# Changes to a nanobody modelled against a Solirubrobacter protein

The target was a pyridoxamine 5'-phosphate oxidase N-terminal domain-containing protein from Solirubrobacter.

Target sequence: MTSLRDLADESFVSLTTFRRSGEGVPTTVWVTADPDGDGLVVMTIDGSGKVKRVRGNPRVTLRPCGRLGKVDDDAPTVEATARVGAFTDRIEQAFKDAYGAEYHVIRGVERLTSDKQRVALHLTAA

Starting nanobody (VHH): QVQLQESGGGLVQAGGSLRLSCAASGNTRSIKGLGWYRQAPGKEREFVAAISRGGYTEYADSVKGRFTISRDNAKNTVYLQMNSLKPEDTAVYYCASFLGVYWGQGTQVTVSS

The site on the target comprised the D9–F12 segment, nearby W30, a loop running from P64 to D72, and a helical stretch from D97 to I106. Numbering is sequential along each chain and follows no antibody scheme. All structures and outcomes here were computed, not measured. Each step changed the binder and was compared with the parent sequence, the best design up to that point.

## 1. L99F

L99F, in CDR3, was predicted to be harmful. Leucine had rested against target W30, E102, V105 and I106. Phenylalanine added target F12 and Y99 but lost V105, and a backbone hydrogen bond between binder R53 and target D9 disappeared. The ring may have shifted the binder's seating.

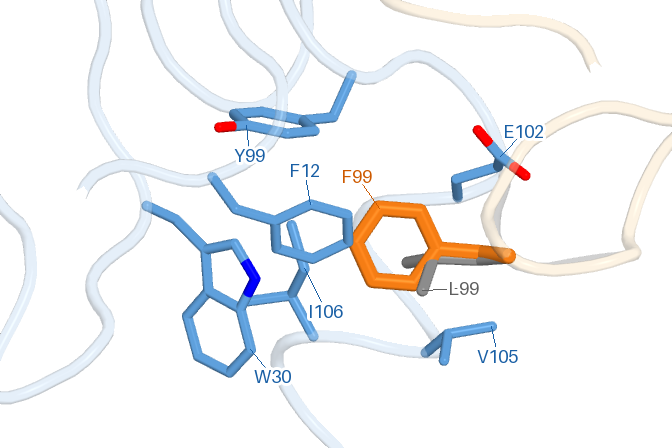
L99F beside target F12, W30, V105 and I106, with the old side chain gray, the new one orange and target residues blue. Here and below, any dashes link polar atoms that lie close in one sampled model; the description keeps to bonds found in a majority of the models.

## 2. K32T and S52G

With K32T and S52G, the design scored far below the parent sequence, and no reliable complex emerged. In CDR1, K32 had hydrogen-bonded to target Y99 and the backbone of A8 and V31; in CDR2, S52 had bonded to target E10. Threonine lacks lysine's reach and glycine has no hydroxyl, so either change could have been responsible.

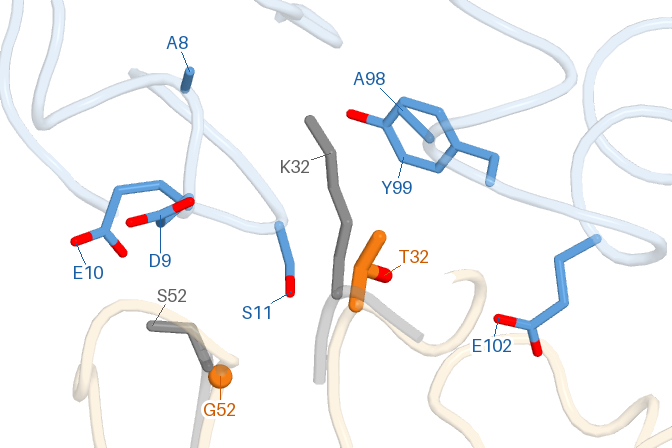
K32T and S52G near target A8, E10, S11 and Y99.

## 3. S30Y and S52Y

S30Y with S52Y was predicted to be very harmful, leaving the binder's placement uncertain. S30 had only grazed target D97–G100, whereas S52 sat against target E10, where a bulky ring may not have fitted.

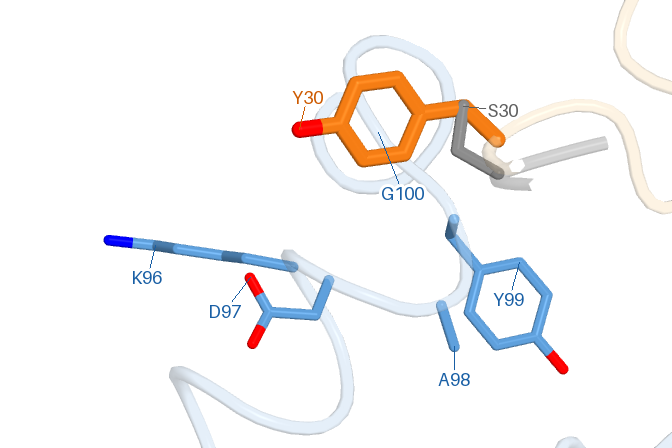
S30Y near target K96–G100.

## 4. G55L and F98M

The modelled interaction got stronger with G55L and F98M. Position 55 remained only marginally in contact with target E10. Methionine kept phenylalanine's packing on target S11 and F12 but gave up W30, Y99 and E102, while binder G33 gained a backbone hydrogen bond to target S11. A flexible chain may have let CDR1 settle closer, though neither change was tested alone. Both entered the parent sequence.

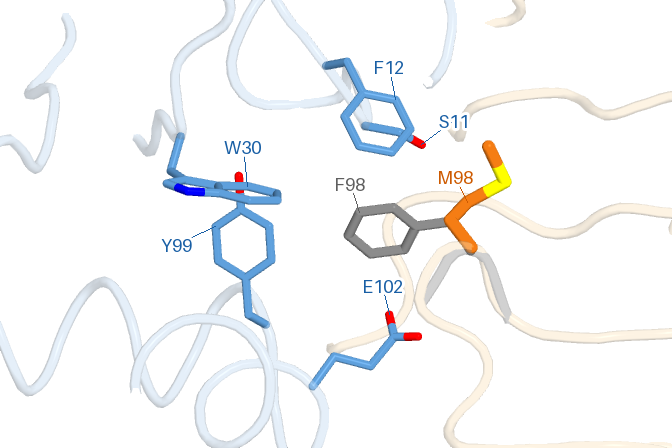
F98M with target S11, F12, W30, Y99 and E102.

## 5. Y56Q and V101Q

Y56Q and V101Q made the modelled interaction much weaker. Y56 had lain on target P64, C65 and D72 and hydrogen-bonded to D72; glutamine touched only E10 and P64. Binder Q101 extended valine's contact with target E102 to A101 and V105, so the lost tyrosine seemed the likelier cause.

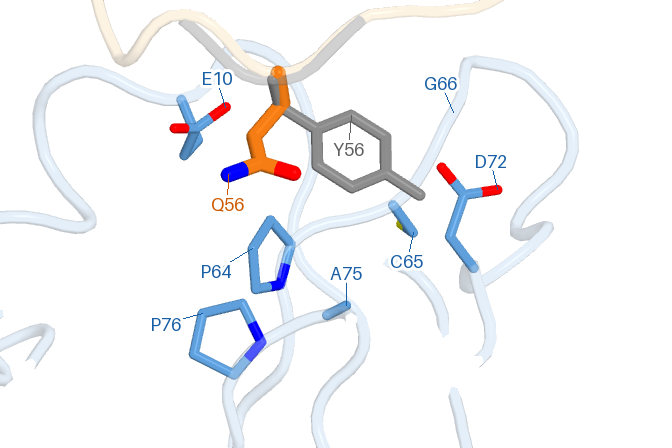
Y56Q near target E10, P64, C65 and D72.

## 6. G54E and Y102R

The G54E and Y102R variant scored far below its parent and had no dependable pose. G54 had shared a backbone hydrogen bond with target D9, and Y102 had rested on target A101. Glutamate may have crowded the CDR2 turn while bringing negative charge to an acidic patch.

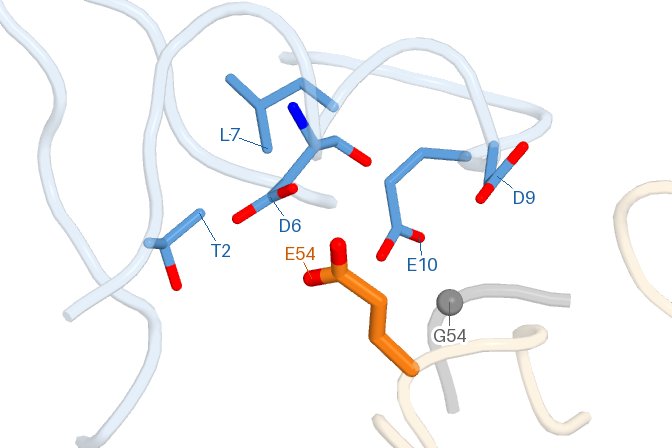
G54E near target D6, D9 and E10.

## 7. G54Y and Y56E

Combining G54Y with Y56E was predicted to be very harmful, and the complex could not be placed with confidence. Bulk at 54 could have obstructed the approach to target D9, and glutamate at 56 replaced a hydrogen-bond partner of target D72 with a like charge.

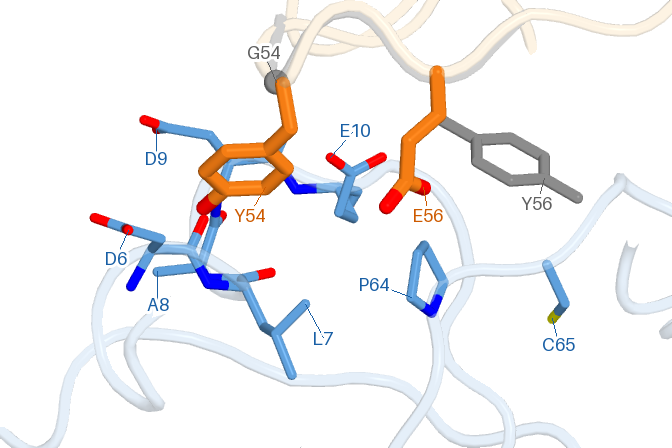
G54Y and Y56E laid onto the parent's pose, near target D9, E10, P64 and C65.

## 8. S52F and V101Y

S52F with V101Y scored far below the parent sequence, again without a trustworthy pose. Phenylalanine could not reproduce serine's hydrogen bond to target E10, and tyrosine enlarged a residue lying against target E102. Crowding was plausible at either position.

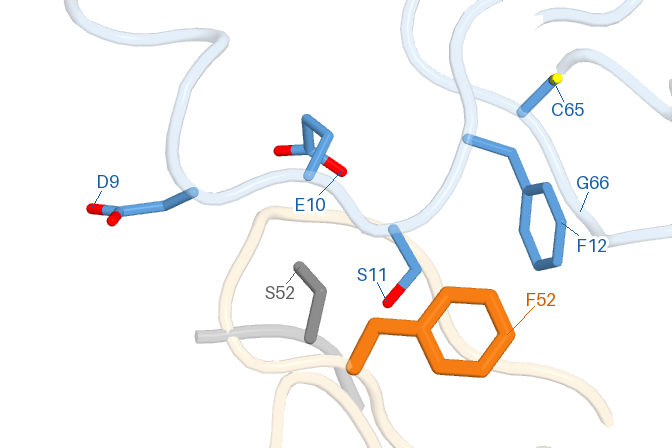
S52F beside target D9–F12.

## 9. Y56K and M98G

The modelled interaction got much weaker with Y56K and M98G. Lysine still packed on target P64 and C65 and formed a salt bridge with D72. Glycine, however, surrendered methionine's packing on target S11 and F12, and binder K32 lost its backbone bond to S11. The new charge pair did not rescue the design.

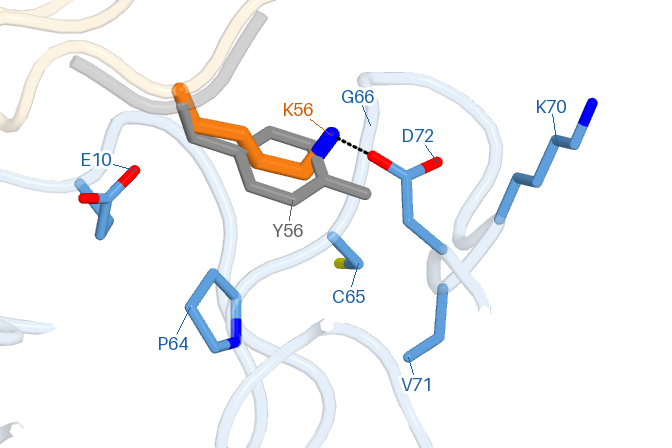
Y56K with target P64, C65 and D72.

## 10. R29L and R53K

R29L and R53K were predicted to be harmless, scoring about level with the parent sequence, and were not kept. Position 29 stayed at the fringe, near target A98. Lysine at 53 still touched target D9 but lacked arginine's salt bridge and backbone bond. New contacts from binder L55 to target E10 and P64 may have compensated.

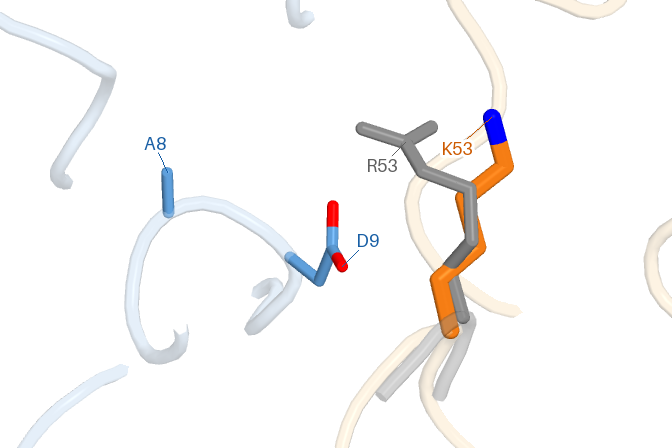
R53K beside target A8 and D9.

## 11. M98G

On its own, M98G scored below the parent sequence. Packing on target S11 and F12 dwindled to a faint touch on F12 and E102, suggesting that this position needed a side chain. The drop was smaller than in step 9, which implied that Y56K had carried its own cost.

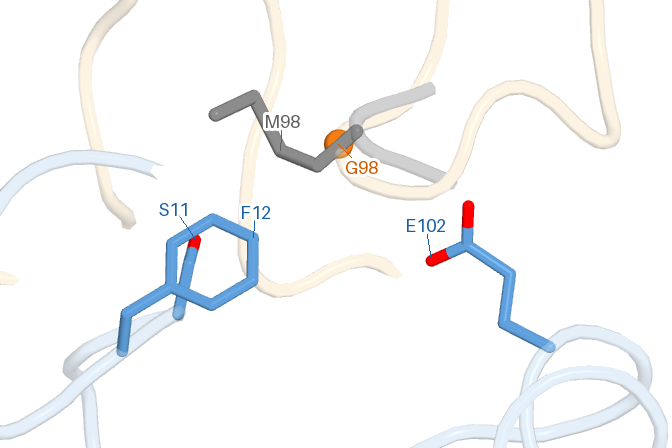
M98G near target S11, F12 and E102.

## 12. L99A and Y102G

L99A with Y102G weakened the modelled interaction. Alanine kept its contact and backbone bond with target E102 but no longer reached F12, W30, V105 or I106. Glycine lost tyrosine's contact with target A101. Both changes removed nonpolar packing, which probably explained the decline.

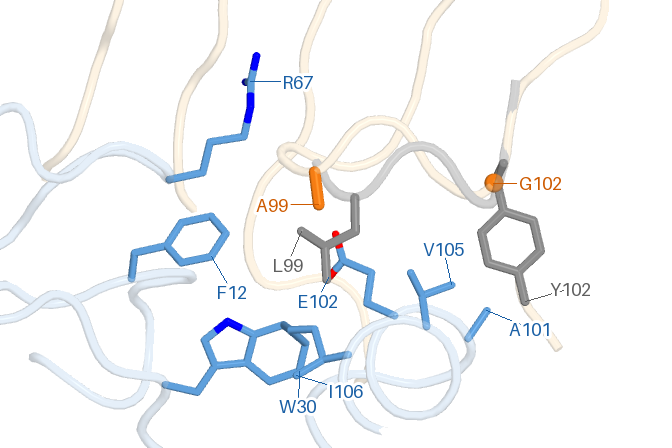
L99A and Y102G with target F12, W30, A101, E102, V105 and I106.

## 13. S30K and G54L

S30K and G54L were predicted to be very harmful, and no convincing complex was obtained. S30 had been peripheral, whereas G54 had bonded to the backbone of target D9. Since leucine is uncharged, the recurring trouble with changes at 54 pointed to space or backbone shape.

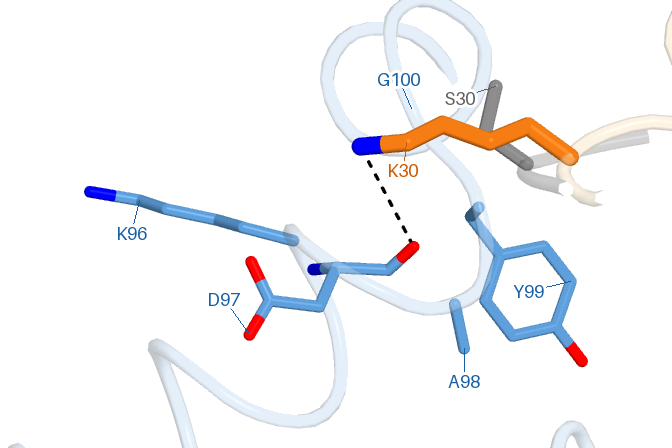
S30K near target K96–G100.

## 14. M98R

M98R was predicted to be helpful and joined the parent sequence. Arginine packed on target F12, gave up S11, and hydrogen-bonded through its backbone to target R67, which binder F47 no longer touched. Its long, flexible chain may have suited F12 as methionine's had. No salt bridge appeared, and the contacts explained the gain only partly.

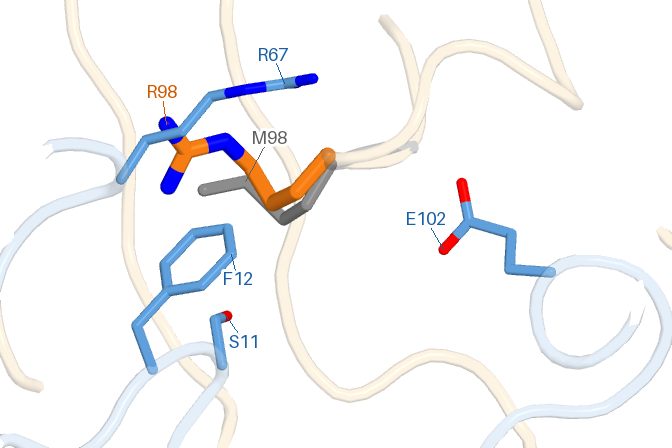
M98R with target S11, F12, R67 and E102.

## 15. G33R and L99F

With G33R and L99F, the modelled interaction got much weaker. Arginine packed on target S11, but the backbone bonds from binder positions 32 and 33 to that residue were lost. Phenylalanine touched the same target residues as leucine, while binder G100 lost its bond to target E102. L99F had been unfavorable in step 1, and crowding at 33 may have added to the penalty.

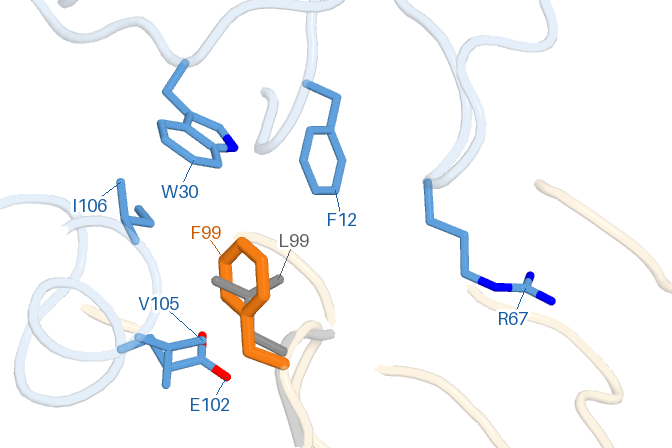
L99F among target F12, W30, E102, V105 and I106.

## 16. G54P

G54P alone scored far below the parent sequence. Proline made no stable target contact, and the hydrogen bonds from binder R53 to target D9, S52 to E10 and K32 to S11 also vanished. Proline lacks an amide hydrogen and restricts the backbone, so it probably disrupted a turn that depended on glycine.

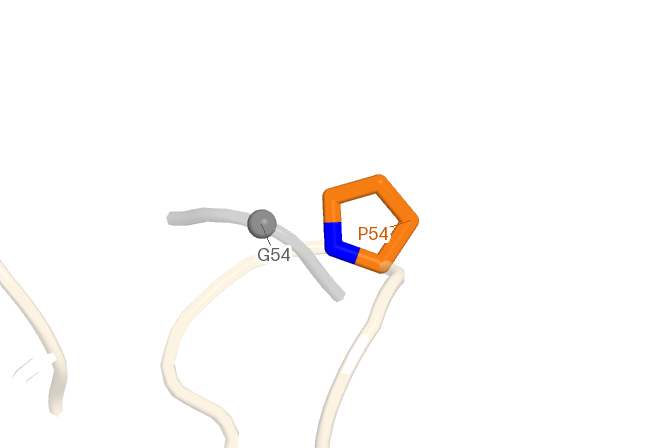
G54P, with the parent binder laid onto the new pose and no target residues drawn.

## 17. S52E and V101A

S52E and V101A strengthened the modelled interaction and were both kept. Glutamate traded serine's bond to target E10 for bonds to the side chain and backbone of S11, despite lying near E10's like charge. Alanine packed on target A101 and E102 and gained a backbone bond to E102, while binder Y102 bonded to the backbone of target A101. These gains apparently outweighed lost backbone bonds to target D9 and S11, although the two changes could not be separated.

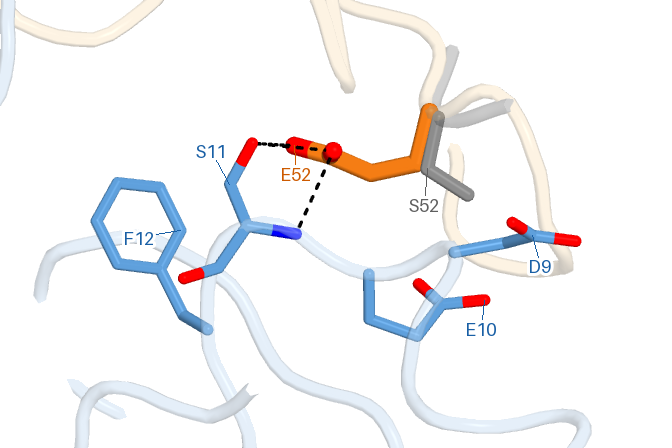
S52E beside target D9–F12.

## What the predictions favor

The best design carried S52E, G55L, F98R and V101A. It scored far above the starting nanobody, and its interface was modelled with confidence.

Final sequence: QVQLQESGGGLVQAGGSLRLSCAASGNTRSIKGLGWYRQAPGKEREFVAAIERGLYTEYADSVKGRFTISRDNAKNTVYLQMNSLKPEDTAVYYCASRLGAYWGQGTQVTVSS

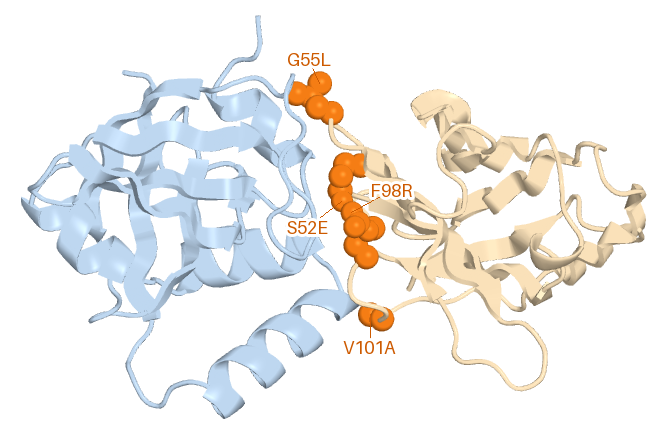
The final complex, with the target pale blue, the binder pale orange and the changed side chains as orange spheres.

Along the target's D9–S11 segment, the predictions favored hydrogen bonding and a close backbone approach. Binder position 54 was best left as glycine, and 52 suited a polar, non-aromatic residue such as serine or glutamate. K32 reached target backbone groups and Y99, though its contribution was never isolated. Position 53 accepted arginine or lysine beside target D9. On the neighboring loop, Y56 was preferred against target P64–G66, with L55 packing on P64 and P76.

In CDR3, the predictions favored a long, flexible side chain at 98 against target F12, and leucine at 99 against F12, V105 and I106. Small residues at binder positions 100 and 101 accompanied backbone bonds to target E102, and binder Y102 covered target A101.

The predictions argued against replacing G54, removing the side chain at 98, or putting phenylalanine at 99. On evidence from paired changes, they also disfavored rings at 52, bulk at 33, shortening K32 or L99, and replacing Y56, even for a new salt bridge.